A helical surface crowded with glutamates poses an awkward chemical problem: a binder must compensate charged groups as it strips away their water, with few nonpolar side chains to grip. Such was this site on a DUF1798 domain-containing protein from Fictibacillus, and the binder was an antibody Fv with a heavy chain (HC) and a light chain (LC).

Target sequence: MLGWYTEGHTMNEVLLNKTELLILLLEEAREKFASRGEEAPDFFSEVKPFADKVRDTCDEWLPLAEEFANRTRANYIHGSQISAAAENLQSLSISALQPDMRERRFKDLASSVEYVLHQLRDGLKQDQTK

Starting design: VH: QVQLQESGAELVRPGASVKLSCKASGYSTKRVNINWVKQRPGQGLEWIGNIGIGNGKTNYNQKFKDKATLTVDKSSNTAYIQLSSPTSEDSAVYYCTRRHGVGYYWGQGTTLTVSA VL: DIQLTQSPALMSASPGEKVTMTCSASSSLAAVYWYQQKPRSSPKPWIYLASNLVSGVPARFSGSGSGTSYSLTISSMEAEDAATYYCQQSRNGILTFGGGTKLELK

Folding the sequences together gives this model.
Amino acid sequence: MLGWYTEGHTMNEVLLNKTELLILLLEEAREKFASRGEEAPDFFSEVKPFADKVRDTCDEWLPLAEEFANRTRANYIHGSQISAAAENLQSLSISALQPDMRERRFKDLASSVEYVLHQLRDGLKQDQTK
Amino acid sequence: QVQLQESGAELVRPGASVKLSCKASGYSTKRVNINWVKQRPGQGLEWIGNIGIGNGKTNYNQKFKDKATLTVDKSSNTAYIQLSSPTSEDSAVYYCTRRHGVGYYWGQGTTLTVSA
Amino acid sequence: DIQLTQSPALMSASPGEKVTMTCSASSSLAAVYWYQQKPRSSPKPWIYLASNLVSGVPARFSGSGSGTSYSLTISSMEAEDAATYYCQQSRNGILTFGGGTKLELK
């Protein structure tokens, strides 16, 4: 059996839960960006805790998402887009509160991450029903 | 614990000055965005706009941009909504709400009654 | 610019009946939240990210959907479920609420 599970969850269920968590973390990054001031954030109390949570979640998510995308190509994105989304979300988590982060750049990166996460979530839900 | 404490109920005459408050406390307040939501009796929820406690930046629902003015006092972590030229259409419960973690926390609501 | 349309606006159900209500969006959404509101109370968080129950919400509730179409389901109506339910989305700091579905006990 190539799949694994925890406490009665399938590999697809674990991946779906982590994908949904990344969607929430992207929303949190957007809210942080909206709340930024002209002062630089405190790295250790404001930036690092959030960036670490995003990184840790991406580290758990990425191998599952890449494996799923490679197995199921019909309605899902390619593994290179998945790895880029993880990198971009981590970059957003570090830069969201930075005063000099450009609004256009932030929004473009956030949209590219959002697209990948939505495609994967939708694909996982379609796979469950079919 | 995250808390939003709203000011008490108000009864005013049309055209009188009205300013309602929402004090944020608990987890990190300088990065808080306070949303204001209106609900008329027996009706649904309408988003008015929001304001950042720490930066004073505002976003308004276009419907309310000429009715509501959002301000903050950073030192007390308090957001305010001021209603221009109140009419009976402004009689409603006004909620403040903010995101924290996976969800939104809501104040208890402030009832405003505008009566001739 | 996003509009949320809830259907039906008003419905009734007897104890034990399955209840389904919908929330339709004018464009694809990232996150959908559901609230339960009873008279003289603030809205209470009920479901987050379309399908996840808030802690303390009874297991008879479920949420589903993606893209532009979302639903809230009660597998077996109970008297305490009579309330108004609102869907909500948040994008770029802008909140949008559906018009609500009032659920009455028959």

All structures and all shifts in binding were computed, and none was checked by experiment. Numbering runs sequentially along each chain, and residues without an HC or LC label belong to the target.

Step 1 combined HC Asn55 to Leu with LC Ala30 to Asp. The asparagine, in CDR-H2, hydrogen-bonded to the backbone of Ala34, Ser35 and Arg36; the alanine, in CDR-L1, grazed Ile23, Glu114, His118 and Arg121. Predicted binding was greatly reduced, and no reliable pose emerged. Leucine's side chain cannot hydrogen-bond, and aspartate may have been repelled by Glu114, so either edit could have been responsible.

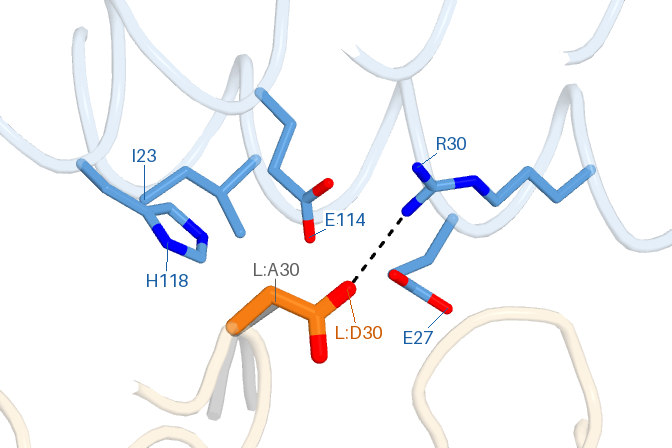
LC Ala30 to Asp near Ile23, Glu114 and His118, with the old side chain gray, the new one orange and target residues blue. The close-ups each come from a single predicted structure, whose polar contacts are dashed; the text goes by what most predictions agree on, which may be fewer bonds.

Step 2 paired HC Arg31 to Asn with LC Ala30 to Gly, trimming that lightly touching alanine. The arginine, in CDR-H1, formed a salt bridge with Glu46 and lay against Leu97. The pair was predicted to be deleterious, and its placement was uncertain. Asparagine lacks arginine's charge and reach, a plausible but unisolated cause.

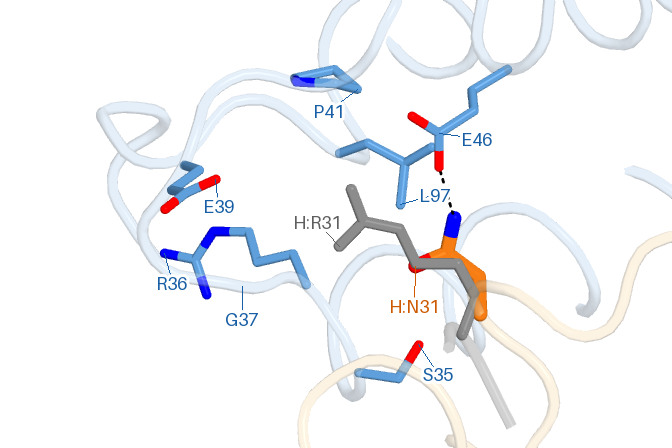
HC Arg31 to Asn, with Ser35, Glu46 and Leu97.

Step 3 changed HC Asn33 to Glu, at a CDR-H1 position that brushed Glu31, Ala34 and Ser35. It came out behind in the prediction, without a dependable pose. A longer, acidic side chain may have fitted poorly so near Glu31.

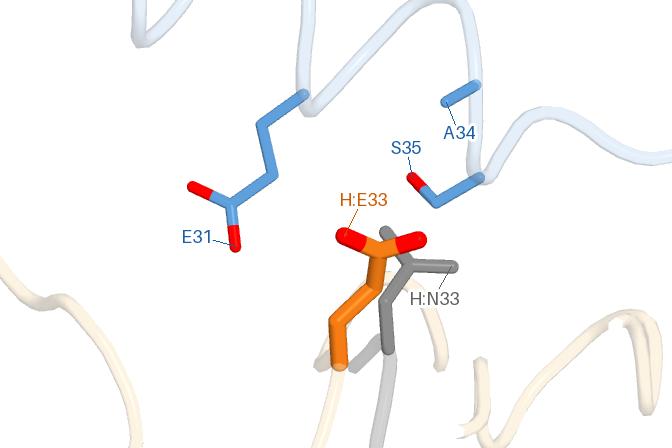
HC Asn33 to Glu, beside Glu31, Ala34 and Ser35.

Step 4 made LC Ala30 to Arg and LC Tyr48 to Leu. The alanine sat at the interface's edge, while the framework tyrosine had no lasting target contact. A large predicted loss followed, with no convincing arrangement of the complex. Arginine might have crowded Arg121, or the tyrosine might have supported the binding loops.

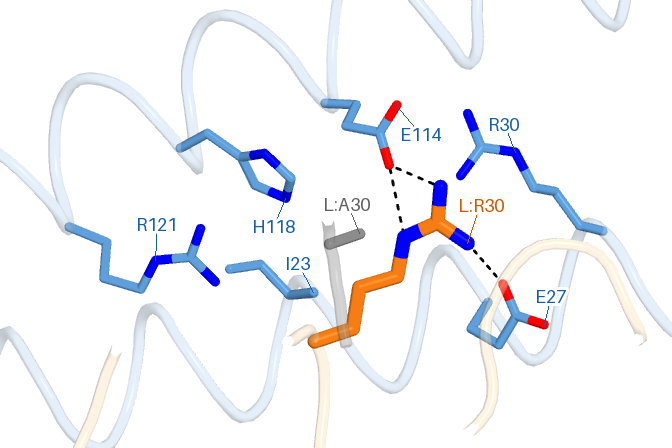
LC Ala30 to Arg, with Glu114, His118 and Arg121.

Step 5 tried HC Asn33 to Tyr, again at the light contact with Glu31, Ala34 and Ser35. This was predicted to weaken binding, and the pose was unresolved. Since an acid and an uncharged ring both fared poorly, limited room seemed a better shared explanation than charge.

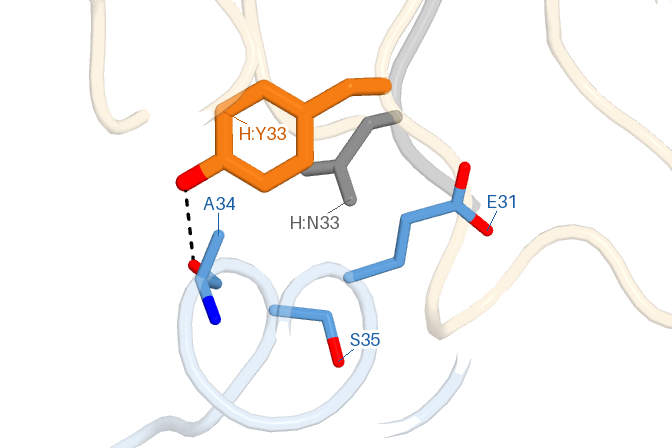
HC Asn33 to Tyr, beside Glu31, Ala34 and Ser35.

Step 6 changed HC Val102 to Pro in CDR-H3, where valine rested on Leu24. The edit was predicted to be neutral. Proline kept that contact, presumably offering similar nonpolar surface, although HC Arg99 lost its hydrogen bond to the Leu24 backbone. The starting design remained the running best.

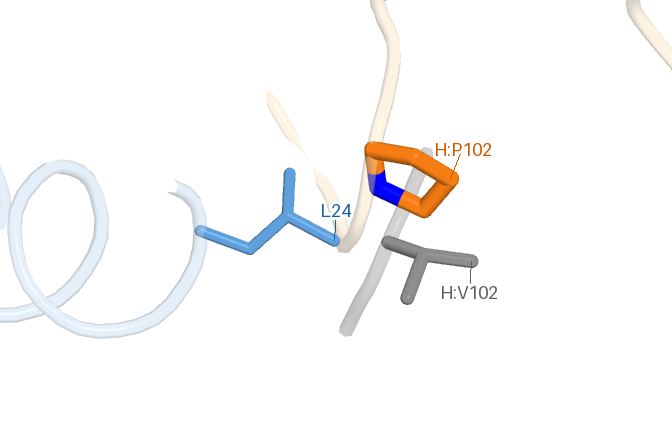
HC Val102 to Pro, next to Leu24.

Step 7 introduced LC Leu49 to Lys and LC Asn92 to Lys. The leucine, in CDR-L2, packed against Leu24; the asparagine, in CDR-L3, skimmed Arg30. This variant fell far behind in the prediction and could not be placed reliably. Putting a charge against Leu24 was probably costly, though the lysine near Arg30 may have contributed.

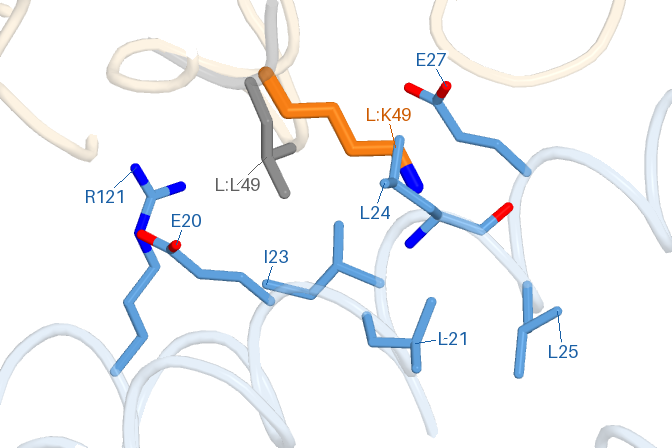
LC Leu49 to Lys near Ile23 and Leu24, with the variant superimposed on the earlier design's pose.

Step 8 changed HC Val102 to Phe, enlarging another neighbor of Leu24. Predicted binding was essentially unchanged, and the edit was not kept. The ring reached Leu21 as well as Leu24, so this position apparently accepted varied nonpolar shapes without rewarding extra contact.

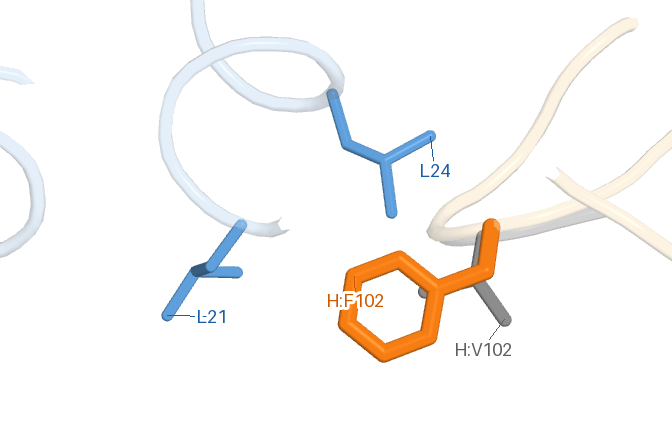
HC Val102 to Phe, with Leu21 and Leu24.

Step 9 joined LC Ala30 to Gly with LC Ala31 to Leu. The first alanine only grazed the target, and the second made no consistent contact. Together they were predicted to be beneficial, giving a new running best. The glycine had no steady contact, but the leucine packed against Ile23, plausibly burying nonpolar surface. Elsewhere, HC Arg31 gained a hydrogen bond to the Ser35 backbone, LC Asn92 gained one to Arg30, and LC Ser66 met Asp122. Neither edit was tested alone, but glycine's presence here cast further suspicion on the arginine removal in step 2.

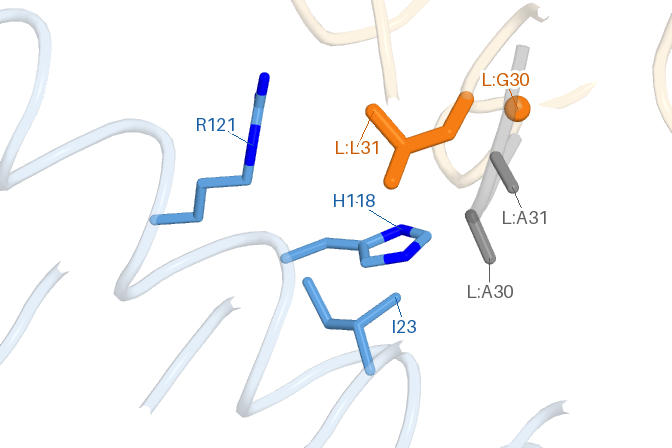
LC Ala30 to Gly and LC Ala31 to Leu near Ile23, His118 and Arg121, with the old binder superimposed on the new pose.

Step 10 changed HC Gly54 to Asn, at a CDR-H2 position with no persistent target contact. Predicted binding improved, and the edit joined the running best. The new amide hydrogen-bonded to the Ser35 backbone, probably helpful because helix ends leave backbone groups short of partners. HC Lys30 also gained a salt bridge with Glu39, while LC Ser66 lost its contact with Asp122.

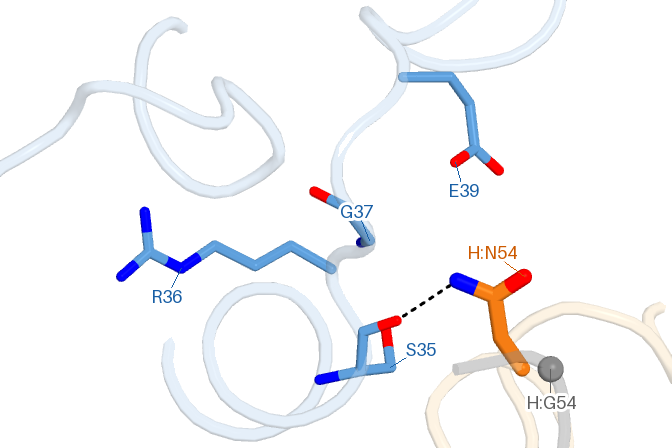
HC Gly54 to Asn, with Ser35, Arg36, Gly37 and Glu39.

Step 11 made HC Gly52 to His, replacing another CDR-H2 glycine that did not steadily touch the target. It came out ahead in the prediction and was carried forward. The ring settled against Ala34, likely filling space left open by that small residue.

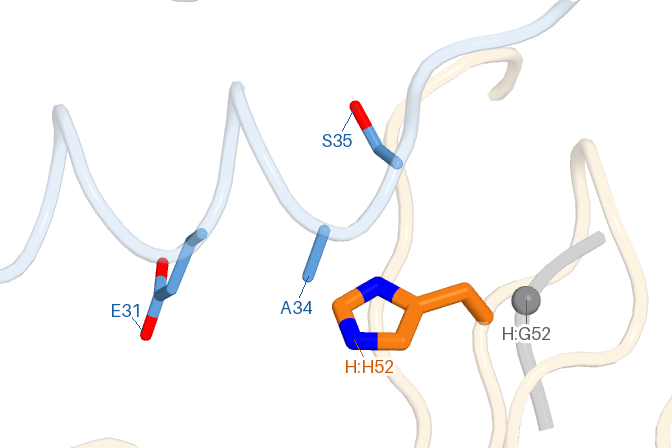
HC Gly52 to His, with Glu31, Ala34 and Ser35.

Step 12 combined HC Lys57 to Asn with LC Arg91 to Tyr. The CDR-H2 lysine only brushed Ala34, whereas the CDR-L3 arginine formed a salt bridge with Glu114 and leaned on His118. The result was a predicted loss against the running best. The asparagine still just grazed Ala34. The tyrosine touched Arg30 and Glu114 and hydrogen-bonded to the latter, which LC Leu29 now also met. However, the salt bridge vanished, as did hydrogen bonds from LC Ser28, LC Leu29 and LC Gly30 to Arg121. Those losses probably outweighed the new packing.

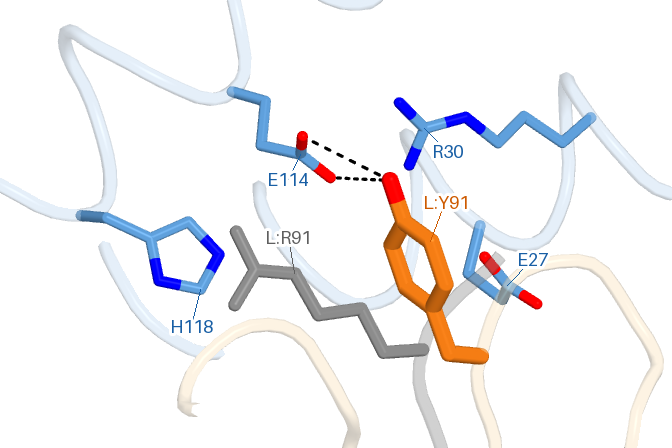
LC Arg91 to Tyr, with Arg30, Glu114 and His118.

Step 13 made HC Arg99 to Tyr and LC Asn52 to Thr. The arginine, in CDR-H3, lay against Leu24 and paired with Glu31; the asparagine, in CDR-L2, scarcely reached Asn17. The edits were predicted to weaken binding greatly, leaving no trustworthy pose. Removing a positive charge from among the glutamates was the likelier cause, though it was not isolated.

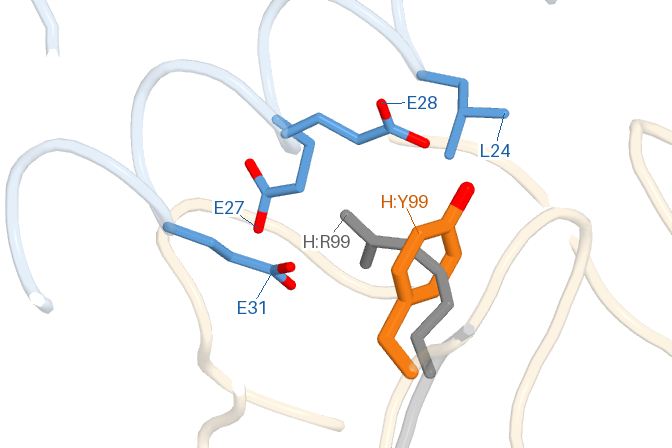
HC Arg99 to Tyr near Leu24, Glu28 and Glu31, with the variant superimposed on the earlier design's pose.

Step 14 changed LC Ser90 to Leu and LC Asn92 to Arg, both in CDR-L3. The serine touched Glu27 lightly; the asparagine packed against Arg30 and made a backbone hydrogen bond with Glu27. A predicted gain made this the running best. The leucine packed against Glu27, which LC Leu31 stopped contacting, and HC His52 gained contact with Glu31. The arginine kept the earlier contacts and added packing and a salt bridge with Glu114, perhaps offsetting repulsion from nearby Arg30. Either edit could have driven the gain. Lysine here had accompanied a large predicted loss in step 7, but alongside a different edit in an earlier design.

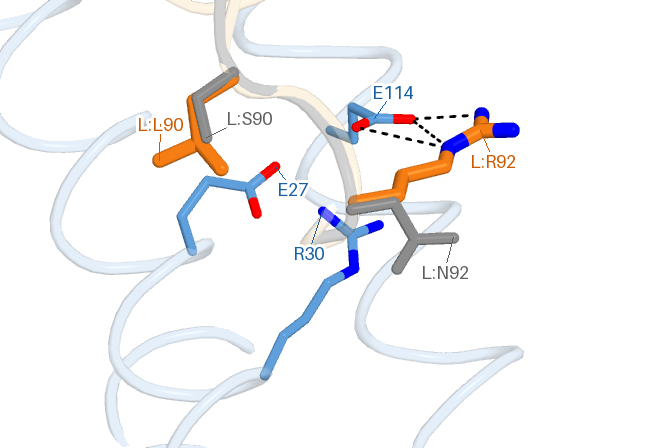
LC Asn92 to Arg and LC Ser90 to Leu, with Glu27, Arg30 and Glu114.

That design was the best overall, with a confidently modelled interface and predicted binding far above the start. It carried HC Gly52 to His, HC Gly54 to Asn, LC Ala30 to Gly, LC Ala31 to Leu, LC Ser90 to Leu and LC Asn92 to Arg.

Final design: VH: QVQLQESGAELVRPGASVKLSCKASGYSTKRVNINWVKQRPGQGLEWIGNIHINNGKTNYNQKFKDKATLTVDKSSNTAYIQLSSPTSEDSAVYYCTRRHGVGYYWGQGTTLTVSA VL: DIQLTQSPALMSASPGEKVTMTCSASSSLGLVYWYQQKPRSSPKPWIYLASNLVSGVPARFSGSGSGTSYSLTISSMEAEDAATYYCQQLRRGILTFGGGTKLELK

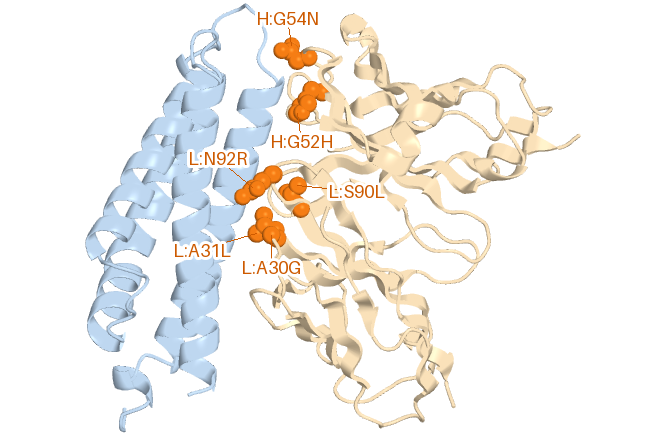
The whole final complex, with the target pale blue, the binder pale orange and side chains that differ from the start as orange spheres.

The predictions favored arginines facing the acids: HC Arg31 at Glu46, HC Arg99 at Glu28 and Glu31, and LC Arg91 and LC Arg92 at Glu114. They favored nonpolar cover for Ile23 and Leu24 from LC Leu31, LC Leu49 and HC Val102, where proline or phenylalanine served about equally, with LC Leu90 against Glu27. Around Ala34 to Arg36, they favored the ring of HC His52 and backbone-binding amides at HC Asn54 and HC Asn55. Near Arg121, the preferred design kept LC Gly30 small within a hydrogen-bonding loop.

The predictions disfavored enlarging HC Asn33 to glutamate or tyrosine. On the weaker evidence of paired edits, they also argued against placing a charge at LC position 30 or 49, making HC Asn55 nonpolar, or trading away the arginines that met this target's glutamates.